# Binder swaps at the surface of a DUF4952 protein

The target is a DUF4952 domain-containing protein from Flavobacteriaceae.

Target sequence: MNSILKYILLSFTVLIFGFSNEFVNSKTELKCNLLEAYAKTHKELEFVKCEEVKNSQIIYRATYRVRGNKSKIVEDFLKENYGMGNLKWACCGWDNAGVYGQFEHPEFEKIDSYCSAVISMFASGEKIDKSKNTINLEHDRDKIEYFTVTVELIIT

Starting minibinder: RRRREVYRVRFSPDENTIQLEPAEVDEDDLEEIIARARNRRPPAGFRAVFSPDGKRLYFSSDGEDYQVDL

Here is the predicted structure of the unmutated complex.
Amino acid sequence: MNSILKYILLSFTVLIFGFSNEFVNSKTELKCNLLEAYAKTHKELEFVKCEEVKNSQIIYRATYRVRGNKSKIVEDFLKENYGMGNLKWACCGWDNAGVYGQFEHPEFEKIDSYCSAVISMFASGEKIDKSKNTINLEHDRDKIEYFTVTVELIIT
Amino acid sequence: RRRREVYRVRFSPDENTIQLEPAEVDEDDLEEIIARARNRRPPAGFRAVFSPDGKRLYFSSDGEDYQVDL
């Protein structure tokens, strides 16, 4: 509530909620490459795409990838800068085991007072062989071609 | 109404291979399992994991492991 009143800038054309929304709407939307625009990125993280998700909590999803033989470096970077957990093998792949990275940025307040970016990292070791009704599992991170890093802008 | 394909999964002893066998799971139970897996705070003892691309769910039920395509 009080954060809404703070958005009564010298723009007299906006209502409390519309004030912040109209000011944002009169400018470009938030940039969807969230790490590049609002945080720190890493040279081994390749931007893949960004999607506007538009469900009840997720606004944007930025997808990055890193080669498997560089996944440890990026894992450490995400742990140190964003508090993500260690990757763990759990049936069929590597992931951050429910310990997500997180960051905030003042620009996220244009969407909601409680808006933050949530970071996960994962890779499947699955290689499906339908001819044998089998899945071969690659446990060696260096041999998995790519890990995925996902950064989602969410309303908490 | 589209039926989901469910497989019983068996890990090789070295865990390098999963064998798939067609299985039948009650559709209502399956929908409850999927909904539970999507919950941020699943019940204690519930064991499930989505594939990294989100297209499959692996879950345990009654001491057996299963896979379902979503």
């Amino acid at each position: 509530m009080n954060s809404i009143l703070k958005y009564i800038l010298l723009s007299f054309t906006v209502l409390i909620f519309g004030f912040s929304n109209e000011f944002v709407n009169s400018k470009t939307e938030l940039k969807c490459n969230l790490l590049e625009a609002y945080a720190k990125t890493h040279k081994e993280l390749e931007f893949v795409k960004c999607e506007e998700v538009k469900n009840s909590q997720i606004i944007y999803r930025a997808t990055y990838r890193v080669r498997g033989n560089k996944s440890k470096i990026v894992e450490d970077f995400l742990k140190e800068n964003y508090g993500m957990g260690n990757l763990k093998w759990a049936c069929c792949g590597w992931d951050n085991a429910g310990v997500y990275g997180q960051f905030e940025h003042p620009e996220f307040e244009k969407i909601d007072s409680y808006c933050s970016a949530v970071i996960s990292m994962f890779a499947s070791g699955e290689k499906i062989d339908k001819s044998k009704n089998t899945i071969n599992l690659e446990h060696d991170r260096d041999k998995i071609e790519y890990f995925t890093v996902t950064v989602e802008l969410i309303i908490t | 109404r589209r039926r989901r394909e469910v497989y019983r999964v068996r890990f090789s002893p070295d865990e390098n291979t999963i064998q798939l066998e067609p299985a039948e799971v009650d559709e209502d139970d399956l929908e409850e399992i999927i909904a539970r897996a999507r919950n941020r705070r699943p019940p204690a003892g519930f064991r499930a994991v989505f594939s990294p691309d989100g297209k499959r769910l692996y879950f345990s039920s009654d001491g057996e492991d299963y896979q379902v395509d979503l």

Every structure and outcome here is computed rather than measured.

## The surface around target Cys91 and Glu126

Trial 1. Does the binder hold the target better or worse with tyrosine in place of Pro52, lysine in place of Arg56 and histidine in place of Tyr58?

Prediction: Far worse. Originally, Pro52 rests against target Phe122, Ala123 and Ser124, while target Glu126 makes a salt bridge with Arg56 and a hydrogen bond with Tyr58. The variant cannot be placed reliably, so its contacts are unknown. The starting design remains the current lead.

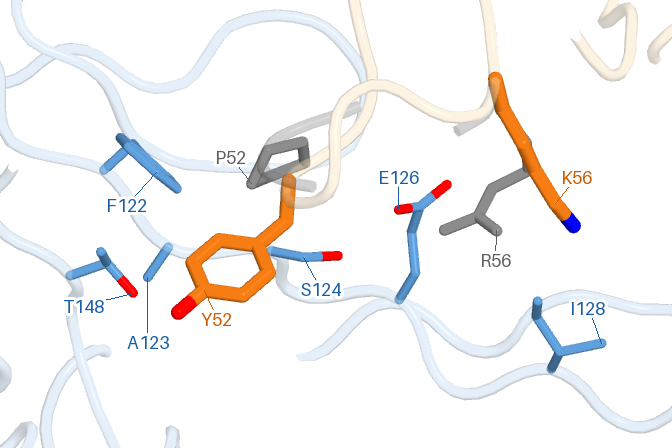
Tyr52 and Lys56, overlaid on the earlier pose near target Phe122, Ser124 and Glu126, with old side chains gray, new ones orange and target residues blue. Throughout, dashed lines are the polar contacts of just the one model drawn; the text follows the consensus of the predictions, so the two can differ.

Trial 2. Do tryptophan in place of Phe11 and glutamine in place of Val49 leave affinity unchanged?

Prediction: No, it increases, and this becomes the current lead. In a shifted pose, the larger ring keeps target Leu137 and trades Cys91 for Trp89 and His139. Where valine only grazed target Cys91, glutamine hydrogen-bonds to the backbone of target Trp94 and Ala123. Either swap could be responsible.

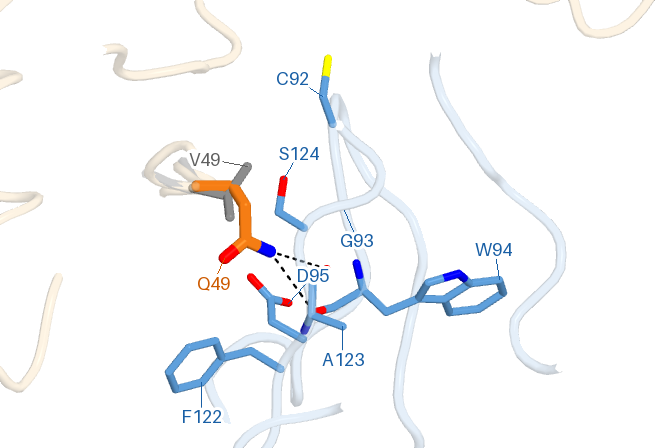
Gln49 near target Gly93, Trp94 and Ala123, with the old binder overlaid on the new pose.

Trial 3. Could leucine in place of Pro42 and threonine in place of Ser51 boost binding?

Prediction: No, they likely reduce it. Threonine settles against target Glu126, but leucine loses proline's faint touch on target Tyr100, and binder Thr17 lets go of target Thr134 and Asn136.

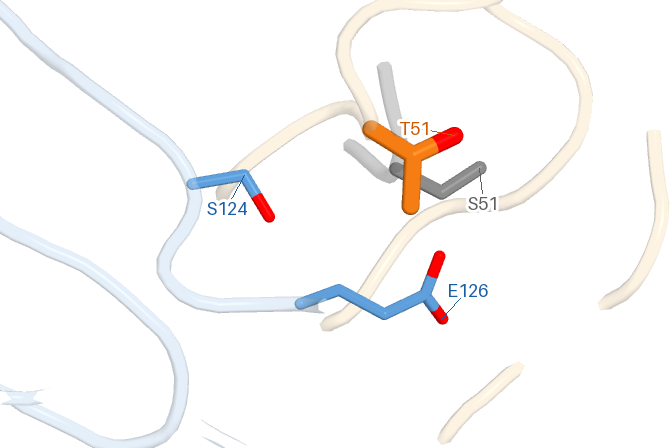
Threonine in place of Ser51, near target Ser124 and Glu126.

Trial 4. Is binding better or worse with phenylalanine in place of Arg40 and histidine in place of Pro52?

Prediction: Worse. Phenylalanine meets target Val118 and Ile154 but forfeits a salt bridge to Glu152. Histidine hydrogen-bonds to target Ser124's backbone but leaves Glu126. The new contacts may not repay the losses.

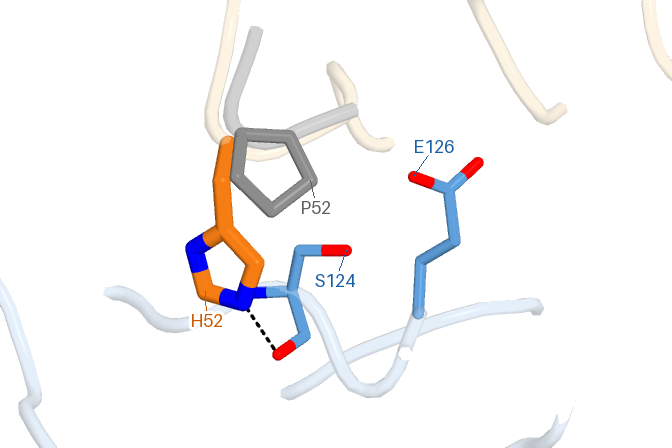
Histidine in place of Pro52, near target Ser124 and Glu126.

Trial 5. Does threonine in place of both Pro42 and Tyr58 leave affinity intact?

Prediction: No, it drops. Thr42 gains a hydrogen bond to target Tyr100. Thr58 keeps target Cys91 but loses Cys92 and Glu126, probably because it lacks tyrosine's reach.

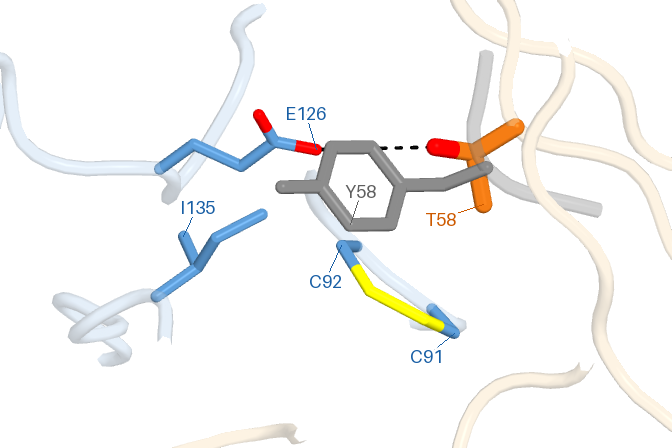
Threonine in place of Tyr58, near target Cys91, Cys92 and Glu126.

Trial 6. Could alanine in place of Val9, leucine in place of Arg40 and proline in place of Tyr58 strengthen binding?

Prediction: No, it likely falls sharply. The pose shifts and none of the new residues holds the target, sacrificing Arg40's salt bridge and Tyr58's contacts. Proline may also distort its strand.

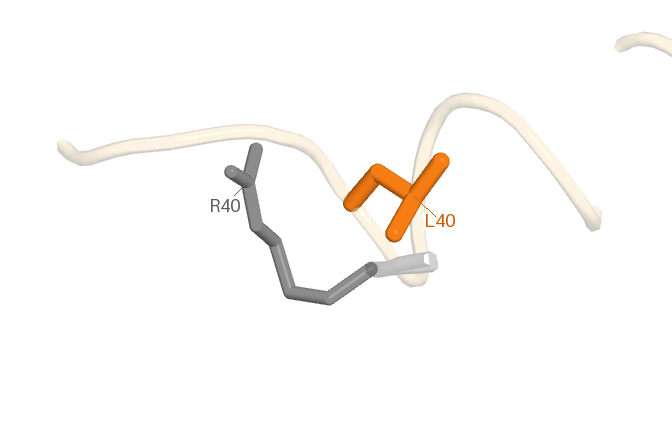
Leu40, with the old binder overlaid on the new pose and no target residue near enough to draw.

Trial 7. Would a variant with valine in place of Ile18, glutamine in place of Arg56 and histidine in place of Tyr58 bind better or worse?

Prediction: Far worse, with no dependable pose. Plausibly, valine offers less surface to target Ile135 and Leu137, while neutral glutamine cannot replace the salt bridge to target Glu126.

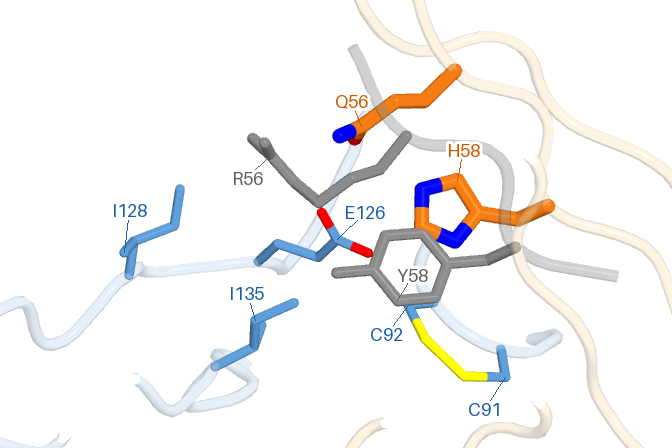
His58 and Gln56 near target Cys91, Cys92 and Glu126.

## The rim of the interface

Trial 8. Is affinity unchanged with alanine in place of Val9 and lysine in place of Glu15?

Prediction: No, it rises, and both swaps enter the current lead. Alanine loses a marginal contact with target Cys91 and Cys92, and lysine merely brushes target Leu137 and His139. The benefit may be indirect: as the pose shifts, binder Asn16 hydrogen-bonds to target His139, and binder Gln19 to the backbone of target Lys132 and Asn133.

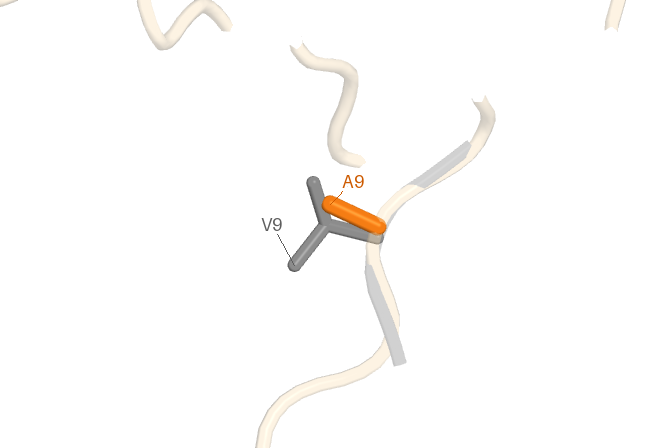
Ala9, with the old binder overlaid on the new pose and no target residue near enough to draw.

Trial 9. Could isoleucine in place of Phe46, threonine in place of Ser51 and valine in place of Gln67 boost binding?

Prediction: Yes, they likely do, and all join the current lead. Ile46 and Val67 make no lasting target contact, and Thr51 only skims target Cys91, Cys92 and Glu126, so contacts do not explain the gain. Thr51 also appeared in trial 3, a warning against judging a swap by its companions.

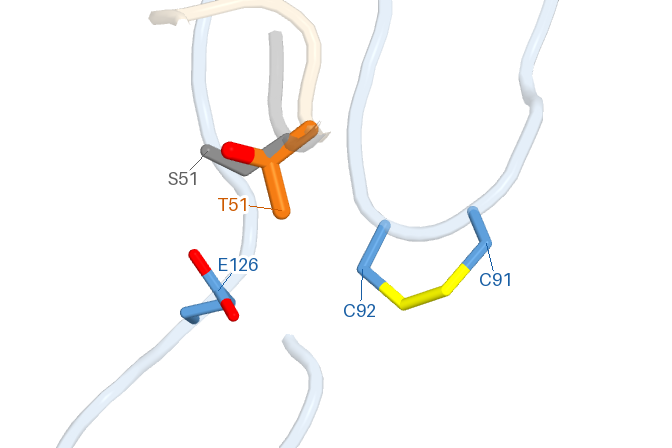
Threonine in place of Ser51, near target Cys91, Cys92 and Glu126.

## The paired strands and neighboring loops

Trial 10. Is binding better or worse with arginine in place of Lys15, phenylalanine in place of Leu20 and glutamate in place of Asp53?

Prediction: Worse. Arginine still grazes target Leu137, glutamate still meets target Phe122, and phenylalanine adds target Ile128 and Thr134 to leucine's partners. These contacts leave the decline unexplained.

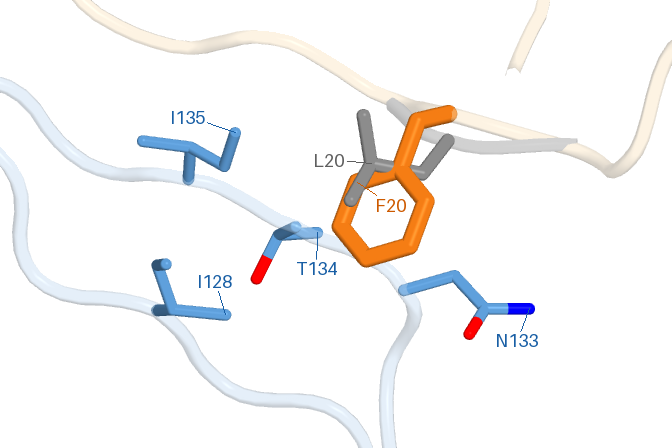
Phenylalanine in place of Leu20, near target Ile128, Asn133, Thr134 and Ile135.

Trial 11. Does affinity stay intact with tyrosine in place of both Ile18 and Pro52, and serine in place of Asp53?

Prediction: No, it drops steeply, and no reliable pose emerges. Bulky rings may not fit where isoleucine lay against target Ile135 and proline against target Gly93, Trp94 and Asp95.

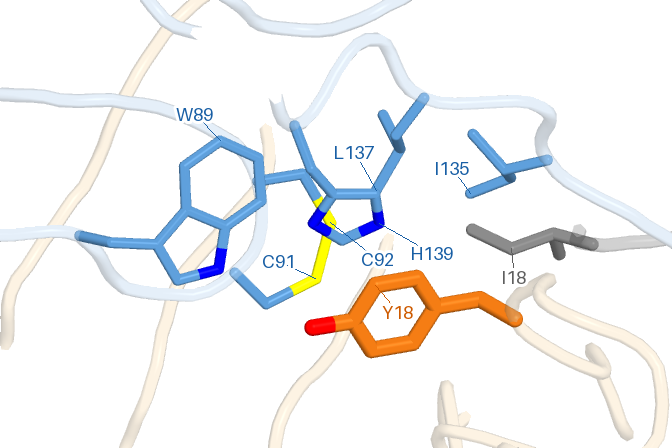
Tyrosine in place of Ile18, near target Cys91, Ile135 and Leu137.

Trial 12. Could valine in place of Ile18, alanine in place of Leu20 and arginine in place of Asp53 improve binding?

Prediction: No, it likely weakens greatly. Val18 and Ala20 keep their backbone hydrogen bonds but stop covering target Ile135, suggesting that strand pairing needs hydrophobic support. Arg53 may also be repelled by nearby target Arg61.

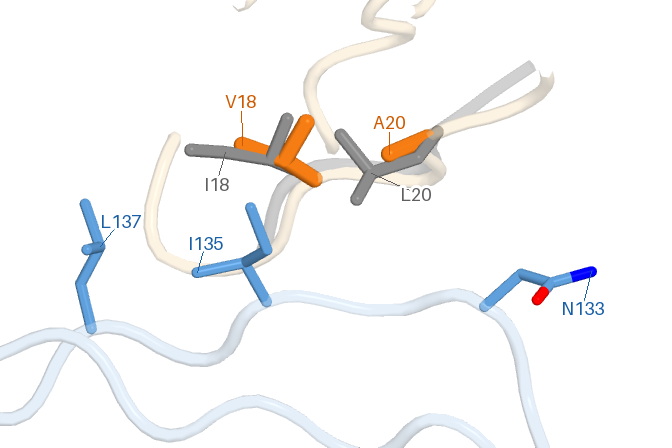
Val18 and Ala20 near target Asn133, Ile135 and Leu137.

Trial 13. With lysine in place of Leu20 and phenylalanine in place of Tyr58, does the variant bind the target better or worse than the current lead?

Prediction: Far worse. The binder shifts, and charged Lys20 loses the backbone bond to target Asn133 and scarcely reaches hydrophobic Ile135. Phenylalanine still covers target Cys91 and Cys92 but lacks the hydroxyl that bonded to Glu126.

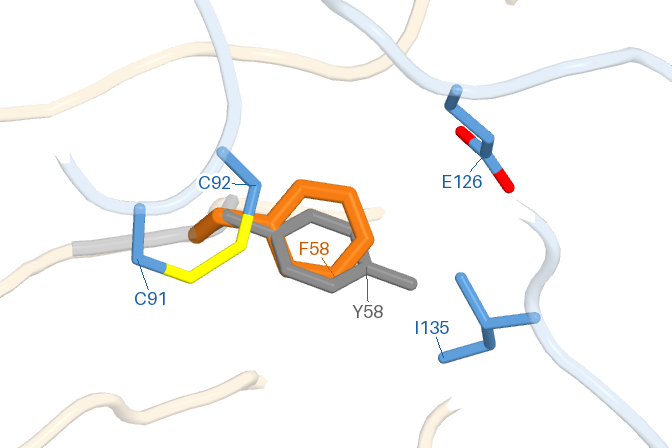
Phe58 near target Cys91, Cys92 and Glu126, with the old binder overlaid on the new pose.

Trial 14. Is affinity preserved with methionine in place of Gln19, serine in place of Leu20 and proline in place of Phe50?

Prediction: No, it falls greatly. The pose moves, Met19 and Ser20 release target Lys132, Asn133 and Ile135, and binder Asn16 unpairs from target Leu137. Proline, lacking an amide hydrogen, may also disrupt its own strand.

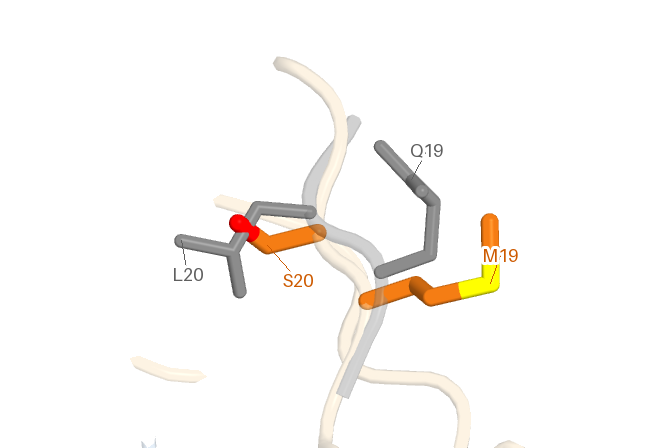
Met19 and Ser20, with the old binder overlaid on the new pose and no target residue near enough to draw.

Trial 15. Could aspartate in place of Asn16 and asparagine in place of Glu21 boost binding?

Prediction: No, it likely stays level, and the current lead stands. Aspartate keeps the backbone bond to target Leu137 but loses the bond to His139, which therefore seems dispensable. Binder position 21 has no stable target contact either way.

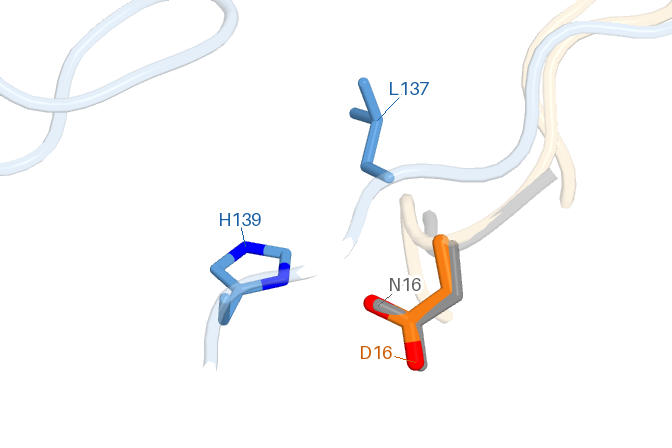
Aspartate in place of Asn16, near target Leu137 and His139.

Trial 16. Is binding better or worse with histidine in place of Leu20, tyrosine in place of Phe50 and alanine in place of Pro52?

Prediction: Far worse. In an altered pose, the new residues only brush the target. Losing leucine's hold on target Asn133 and Ile135, and proline's on target Gly93 through Asp95, probably contributes.

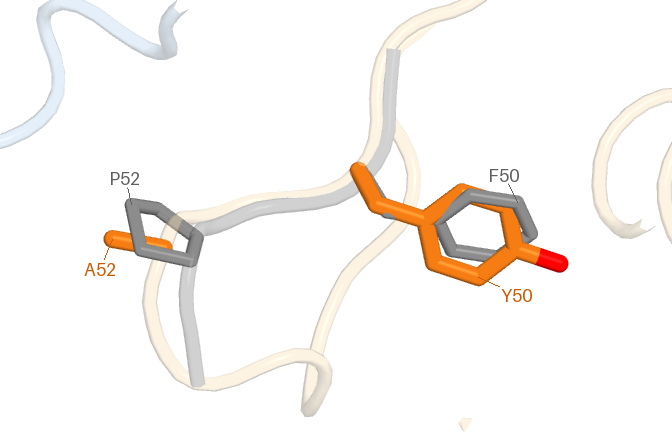
Ala52 and Tyr50, with the old binder overlaid on the new pose and no target residue near enough to draw.

Trial 17. Do glycine in place of Asn16 and serine in place of Thr51 leave affinity intact?

Prediction: No, it drops sharply. Glycine still pairs with target Leu137, and its lost bond to His139 seemed expendable in trial 15. The smaller residues may instead loosen their loops: the pose shifts, binder Pro52 leaves target Trp94, and binder Asp53 leaves target Phe122.

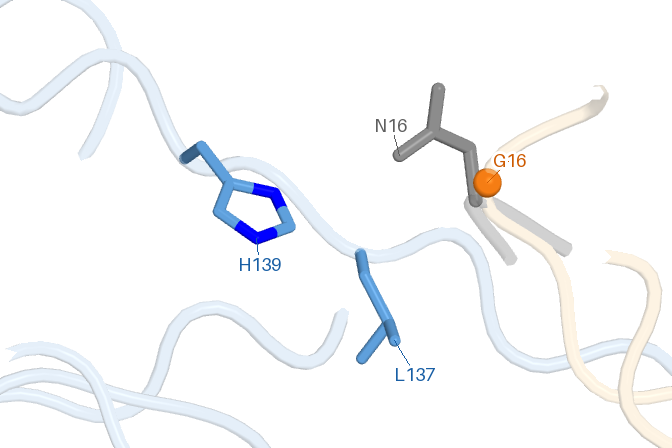
Glycine in place of Asn16, near target Leu137 and His139.

## The whole interface

The best design comes from trial 9, carrying Ala9, Trp11, Lys15, Ile46, Gln49, Thr51 and Val67. Its interface is confidently modelled, and it is predicted to bind far better than the start.

Final sequence: RRRREVYRARWSPDKNTIQLEPAEVDEDDLEEIIARARNRRPPAGIRAQFTPDGKRLYFSSDGEDYVVDL

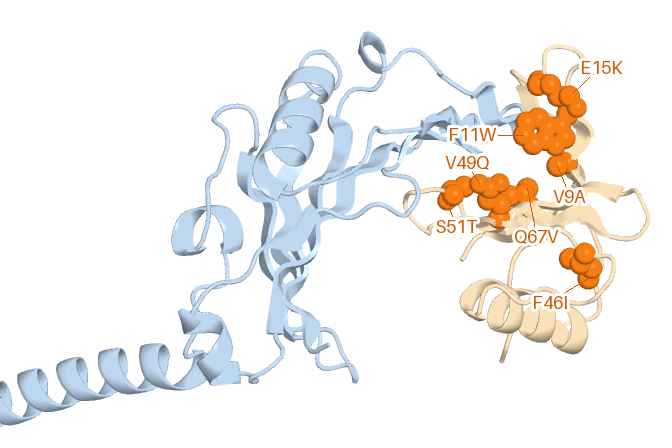
The final complex, with the target pale blue, the binder pale orange and changed side chains as orange spheres.

The predictions favor a binder whose backbone at positions 16, 18 and 20 pairs with target Leu137, Ile135 and Asn133. Medium-sized aliphatic side chains, Ile18 and Leu20, cover target Ile135, while the binder's polar Thr17 and Gln19 add hydrogen bonds.

Alongside, they favor aromatic Trp11 and Tyr58 against target Cys91, with Tyr58's hydroxyl and Arg56's positive charge facing target Glu126. Compact binder Pro52 suits target Gly93 through Asp95, with binder Gln49 meeting target Cys91 and binder Asp53 meeting target Phe122.

They disfavor shrinking or enlarging binder residues 18 and 20, making 20 polar, replacing Pro52, Arg56 or Tyr58, and putting proline in strands or glycine at 16. Because every trial combines swaps, each single-position preference remains an inference.